# Reading the interface of a minibinder against a DUF2442 protein

The target, a DUF2442 domain-containing protein from Gammaproteobacteria: MIKIIRIEPLEGKLLRLYFSDASHGDYDLQPLIARHTELVQPLTDDNYFKRCYLELGALCWPNGLELSPANIHRKLAERQLLRYEEKVA

The starting design, a 92-residue minibinder: GPASFSELITIDPEHDDLILKRPKGNLAERIAVRAFGSIDGEYSPEQLIRMSDEELRELAARIIEEVRVDPEALGVARRLSEEFIEEIRRLR

Predicted starting complex, target first:
Amino acid sequence: MIKIIRIEPLEGKLLRLYFSDASHGDYDLQPLIARHTELVQPLTDDNYFKRCYLELGALCWPNGLELSPANIHRKLAERQLLRYEEKVA
Amino acid sequence: GPASFSELITIDPEHDDLILKRPKGNLAERIAVRAFGSIDGEYSPEQLIRMSDEELRELAARIIEEVRVDPEALGVARRLSEEFIEEIRRLR
């Protein structure tokens, strides 16, 4: 199973996500937030948005919102937004 | 009672999303929910609603196999697998 191993917040609602297959990509959460559901509404606040964390490789927020790493990875791959990093010092 | 599939997992073909809500229950429930969440790495929500009932049962069986080493998670996954199939039928 694909997992997220590292989160790096960028500007706006963009998160750089590093995956267990040594890929990474920048995922924009703004489209999800714009749906204005009760579960995603707190993410409009930048301080709350940055309180994301990893649990068992899944992207989580304190209110219980959780995004599948496999879903995000597939979408980034389909959009040609994944980069694979070589192991370099 | 225990949370239903639709309370824990949102399958949204319109937006190509699979969204999870972390259950209040134990780690075993979280493991099972995340196993079902991982299907979106192989199949989009649009592809799921196009599957036959037989294909859905085979997919659910693979998900259950991924958690079978954890007996508590296995029990939750078996319950969620029945509800997963019904949710996909509802979305068709």

The site centres on a target strand running from Gly64 to Leu67, which pairs with the binder's second strand. The target also offers a basic group (Arg35, Arg74, Lys75), an acidic pair (Glu55, Glu66) beside Leu56, and hydrophobic surface at Leu32 and Leu39. All structures and outcomes here are computed by a structure prediction model, not measured, so treat them as plausible guesses.

Each candidate is built on the best design so far, the working design, and compared with it. Residues belong to the binder unless I assign them to the target.

## The loop before strand 2, and helix 1

The first candidate combines His15Thr and Ser38Arg. His15 rests against target Arg35, and Ser38 against target Met1. Per the model, the pair probably impairs recognition severely. No reliable bound arrangement emerges, so there are no new contacts to read. Lost histidine packing or crowding by the arginine could be responsible.

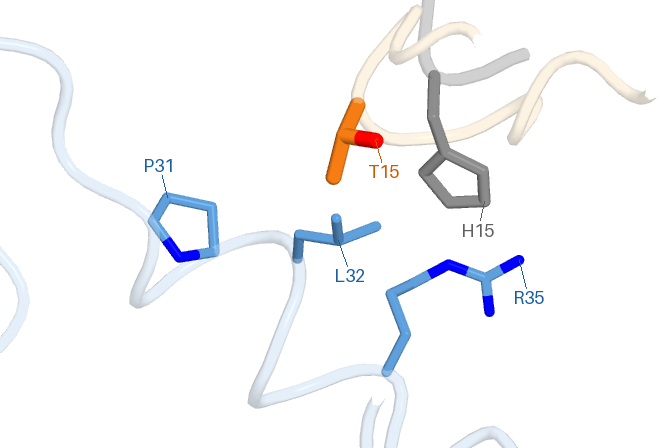
His15Thr near target Pro31, Leu32 and Arg35, with the old side chain gray, the new one orange and target residues blue. Throughout, dashed lines are the polar contacts of just the one model drawn; the discussion ignores those that don't recur across predictions.

Next come Ala3Leu and Arg34His. Ala3 has no stable contact with the target, while Arg34 lies against target Leu56 and forms salt bridges with target Glu55 and Glu66. This variant is predicted to bind much more strongly, and it becomes the working design.

His34 keeps the packing on target Leu56 and hydrogen bonds to that residue's backbone and to target Glu66. Arg22 gains a salt bridge to the same glutamate, while Asp40 lets go of target Asn71. The compact ring may fit better and leave room for Arg22, although Leu3, still off the interface, could contribute too.

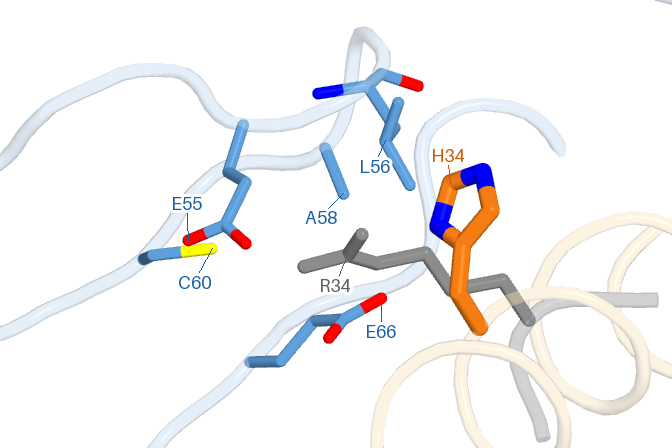
Arg34His among target Glu55, Leu56, Ala58, Cys60 and Glu66.

Glu29Met and Ile63Val change residues in helices 1 and 3 that have no lasting hold on the target. The predicted outcome is a large loss of binding. Neither replacement engages the target, and His15 loses a hydrogen bond to target Arg35, which hardly explains so large an effect.

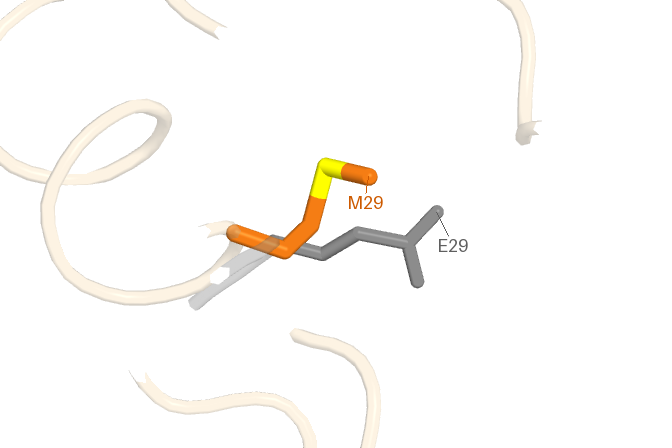
Glu29Met, with no target residue near enough to draw.

## Helix 1 beside target Met1

Ile39Val is paired with Gly75Arg. Ile39 only grazes target Met1, and Gly75 sits off the interface in helix 4. According to the model, recognition probably suffers badly. Neither new residue holds the target, and several contacts disappear, including the hydrogen bonds from His34 to the target's Leu56 backbone and from Gly41 to target Asn71. Helix 1 may have shifted.

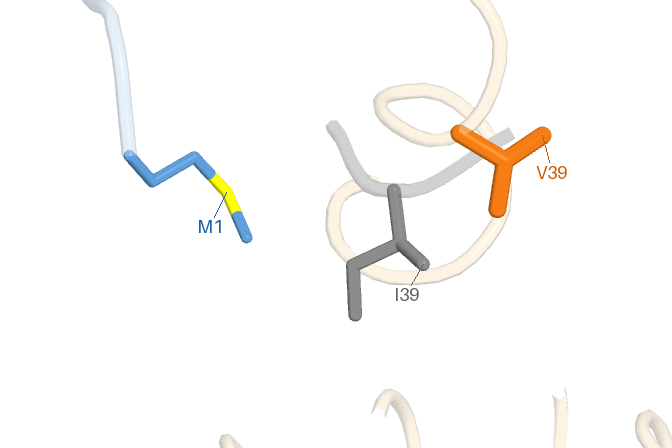
Ile39Val beside target Met1.

Another candidate joins Ile39Val with Ser6Lys, at a loop position with no regular target partner. It is expected to bind far less strongly. Lys6 and Val39 make no stable contact. Asp40 picks up target Asn71 and Arg74, but the same His34 and Gly41 bonds go, again suggesting a reseated helix.

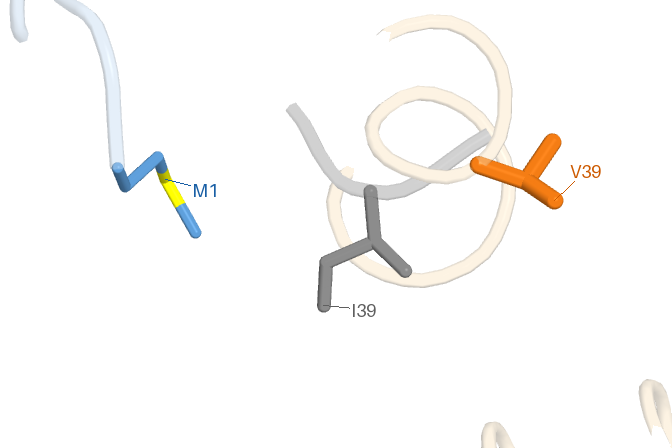
Ile39Val, shown with target Met1.

Ile39Val then comes with Asp70Asn, another loop position outside the interface. The expected outcome is a steep drop in binding. Val39 still brushes target Met1, Asn70 finds no partner, and His15 loses its hydrogen bond to target Arg35. These small changes leave the drop unexplained.

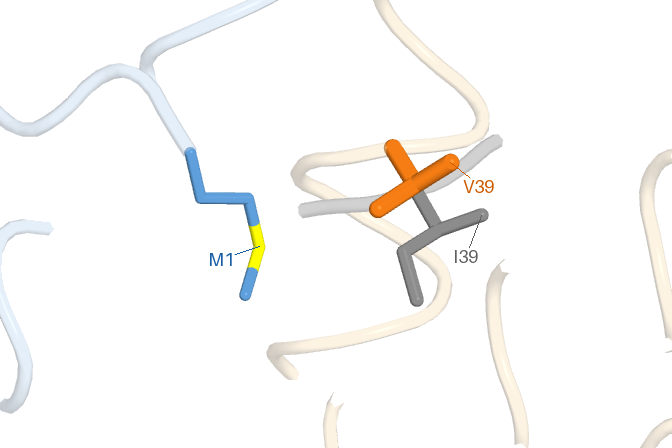
Target Met1 next to the Ile39Val edit.

Val69Ser, at a loop residue that also lacks a target partner, accompanies Ile39Val next. Per the model, these edits probably weaken recognition greatly. Neither new side chain holds the target, and the other contacts are unchanged, so the interface offers little explanation.

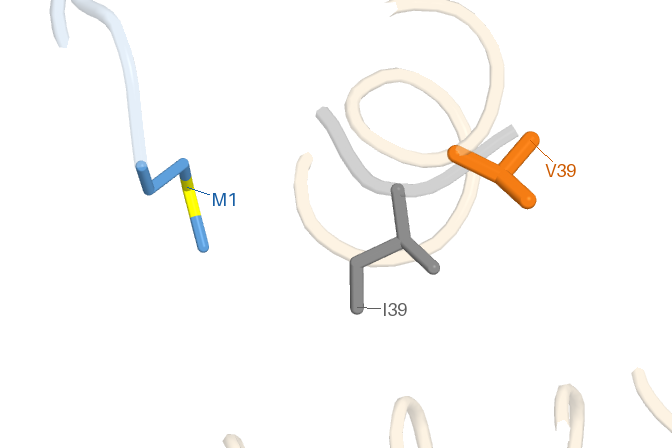
The Ile39Val site and target Met1.

Ile39Val is also combined with Arg78Glu, off the interface in helix 4. This variant is predicted to bind much more weakly. Neither replacement engages the target, and the His34 and Gly41 bonds to the target backbone are lost again.

Valine is the common factor in these discarded candidates, though it is never tested alone. It is smaller than isoleucine and less suited to a helix, so it may support helix 1 poorly.

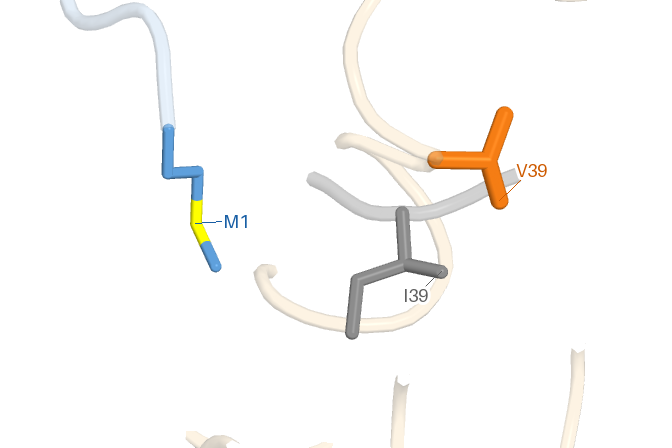
A close view of Ile39Val with target Met1.

## Facing the target's basic residues

Asp16Leu and His34Gln alter separate parts of the interface. Asp16 forms a salt bridge with target Arg74 and a backbone hydrogen bond to target Lys75, though it lies near the like charge of target Glu78. His34 holds target Leu56 and Glu66. The computed outcome is a major loss of binding. The model cannot place the binder with confidence, and losing either the charge or the ring could be the cause.

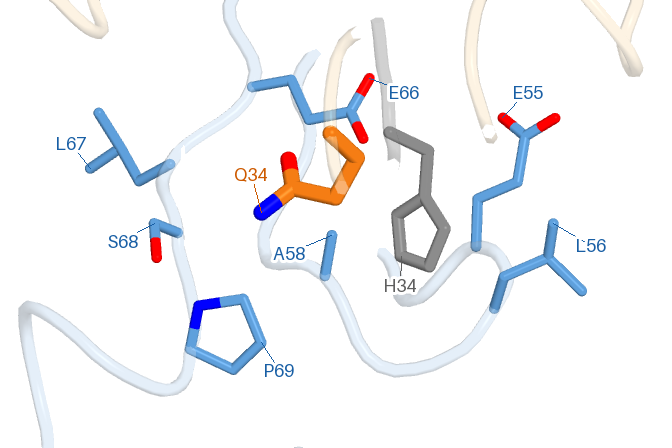
His34Gln with nearby target residues, including Glu55, Leu56 and Glu66.

Asp16Gly removes the same carboxylate, while Tyr43Phe takes the hydroxyl from a loop residue that skims target Asn71 and Arg74. The model suggests that recognition is severely impaired. Again it finds no trustworthy bound arrangement. Both Asp16 replacements give up the bridge to target Arg74, which suggests that it matters, although neither is isolated.

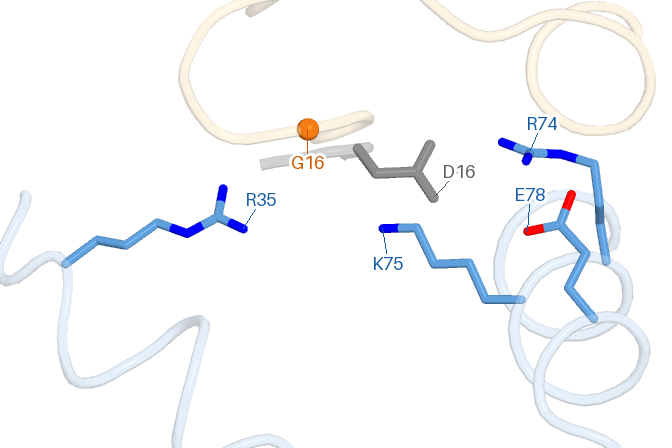
Asp16Gly facing target Arg35, Arg74, Lys75 and Glu78.

Asp17Glu and Leu18Phe enlarge neighbours on strand 2. Asp17 forms salt bridges with target Arg35 and Lys75, and Leu18 leans on target Asn71. As modelled, the variant probably binds far less strongly. Glu17 keeps target Lys75 and reaches target Leu32 but loses the arginine, while Phe18 retains the leucine's contact. His34 also loses its bond to the target backbone. Side-chain length may matter here as well as charge.

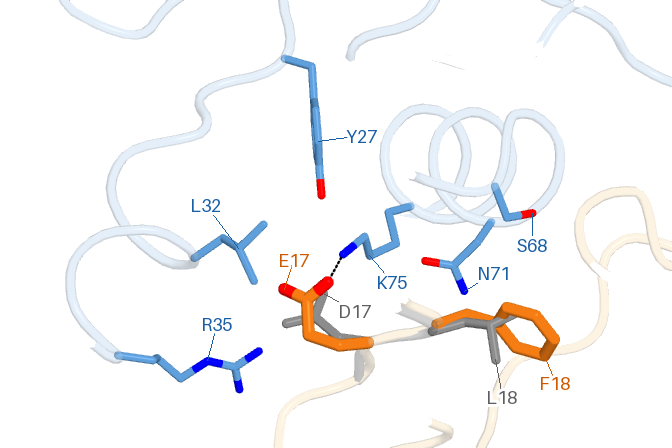
Asp17Glu and Leu18Phe near target Leu32, Arg35, Asn71 and Lys75.

Asp40Leu and Ile64Leu change positions in helices 1 and 3 that have no persistent target contact in the working design. The predicted outcome is a gain in binding, and both edits are carried forward. Neither leucine engages the target, so contacts do not explain the gain. Leucine favours helices more than either old residue does, which may steady the fold.

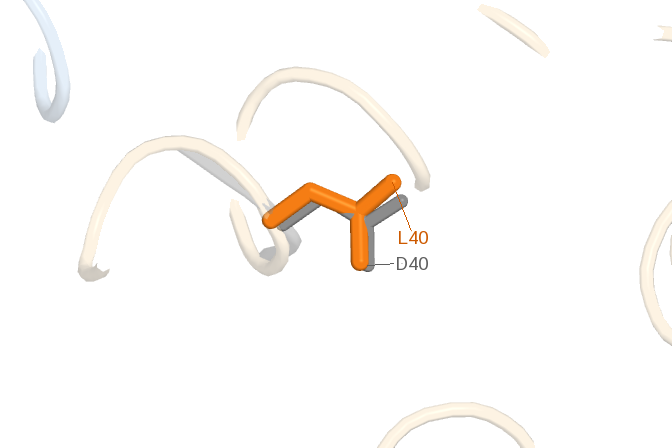
Asp40Leu, with no target residue within drawing range.

Asp17Trp and Leu18His return to the residues that hold target Arg35, Lys75 and Asn71. Per the model, they probably damage recognition heavily. Trp17 only brushes target Asn71, and His18 scarcely reaches target Glu66 and Leu67. As with Glu17 and Phe18, the likely lesson is that a short acid followed by leucine fits this stretch better.

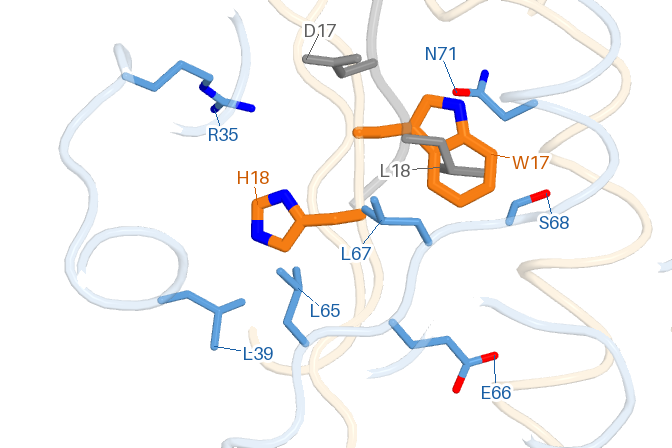
Asp17Trp and Leu18His with target residues including Arg35, Glu66, Leu67 and Asn71.

## The strand pairing at target Glu66

Leu20Ala and Lys21Gly trim strand 2. Leu20 lies against target Glu66 and pairs with it backbone to backbone, while Lys21 rests on target Leu39. This variant is predicted to bind less strongly. Ala20 keeps the backbone bond without the packing, and Gly21 only grazes target Leu39 and Gly64. Less buried surface and a more flexible strand are plausible costs.

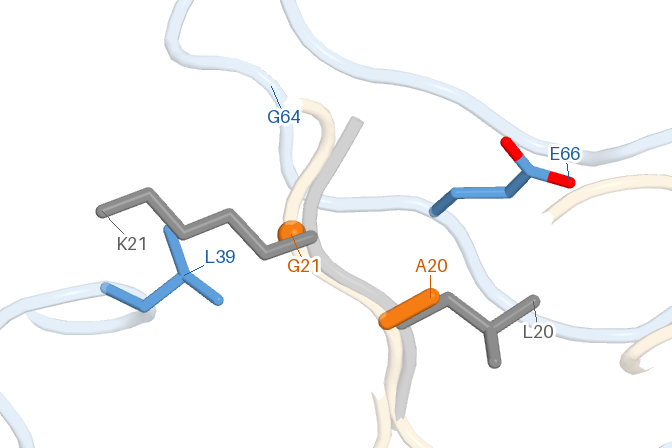
Leu20Ala and Lys21Gly beside target Leu39, Gly64 and Glu66.

Leu20Pro and His34Arg both replace partners of target Glu66, with His34 also holding target Leu56. The modelled outcome is a large loss of binding. Pro20 meets target Leu39, Leu65 and Leu67 but loses the backbone bond. Arg34 bridges target Glu55 and Glu66 while giving up target Leu56. Proline lacks an amide hydrogen and likely disrupts the pairing, which would fit the packing also lost at Leu18 and Lys21. The arginine may add to the cost.

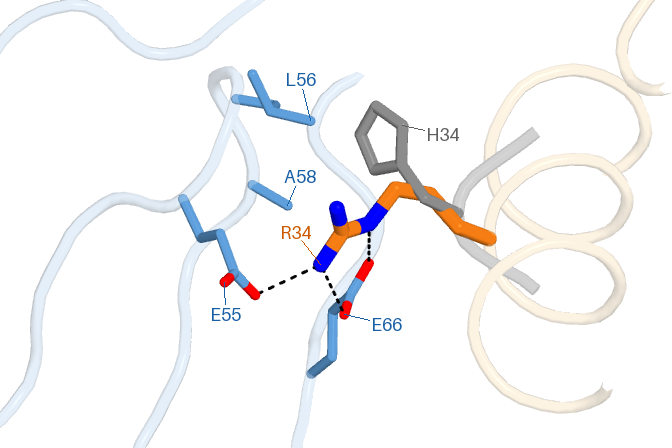
His34Arg among target Glu55, Leu56, Ala58 and Glu66.

His15Arg and Leu20Phe replace side chains resting on target Arg35 and Glu66, respectively. By the model's estimate, they probably impair recognition. Phe20 preserves the leucine's contacts, but Arg15 puts a positive charge against target Arg35. The salt bridges from Asp12 to target Arg35 and from Asp17 to target Lys75 vanish, so repulsion is a reasonable suspect.

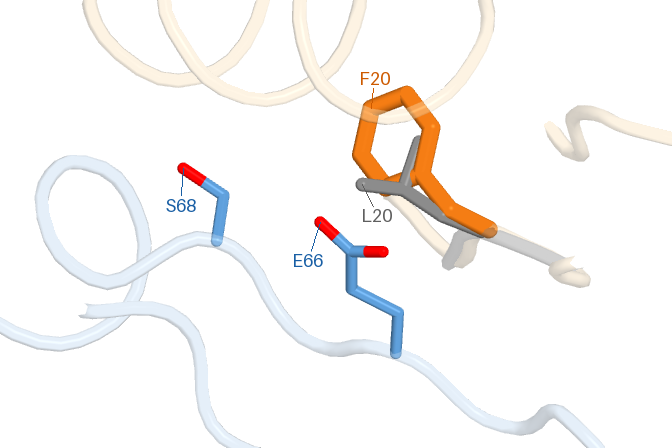
Leu20Phe beside target Glu66 and Ser68.

Leu20Phe with His34Arg again changes the residues that meet target Glu66 and Leu56. The variant is expected to bind much less strongly. Phe20 keeps the pairing and adds contact with target Ser68. Arg34 bridges target Glu66 and touches target Leu56, but lacks the hydrogen bond to its backbone, and Arg22 no longer lies against the glutamate. This fits a preference for histidine at position 34, though phenylalanine may carry its own penalty.

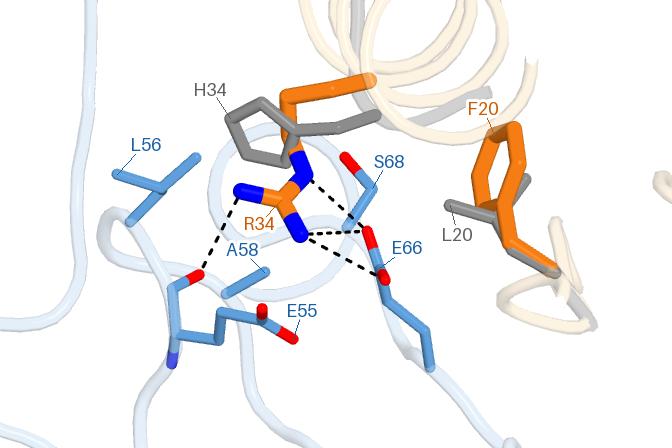
Leu20Phe and His34Arg with target Glu55, Leu56, Ala58, Glu66 and Ser68.

## The whole interface

The best design carries Ala3Leu, Arg34His, Asp40Leu and Ile64Leu, and is predicted to bind far better than the start: GPLSFSELITIDPEHDDLILKRPKGNLAERIAVHAFGSILGEYSPEQLIRMSDEELRELAARILEEVRVDPEALGVARRLSEEFIEEIRRLR

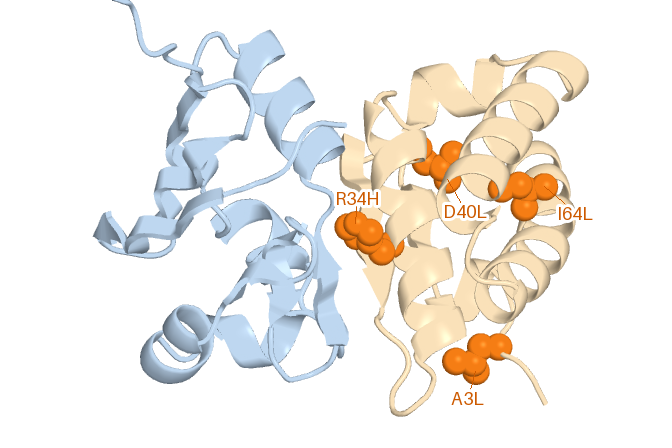
The final complex, with the target pale blue, the binder pale orange and side chains that differ from the start as orange spheres.

The predictions favour a binder whose backbone pairs with target Glu66 and Gly64 through Leu20 and Arg22. Along that strand, Leu18, Ile19 and Lys21 provide aliphatic packing against target Asn71, Leu32 and Leu39. Short acids at positions 12, 16 and 17 meet the target's basic group, with His15 resting on target Arg35. On the acidic side, Arg22 and Arg30 supply the salt bridges, while position 34 appears best as a histidine that hydrogen bonds to the target's Leu56 backbone.

Away from the main contacts, the predictions favour keeping Ile39 and placing leucines at 40 and 64. Since the edits come in pairs, the things to avoid are inferences: removing or lengthening the strand's aspartates, putting positive charge beside target Arg35, placing proline or glycine in the paired strand, replacing His34 with arginine or glutamine, and shortening Ile39 to valine.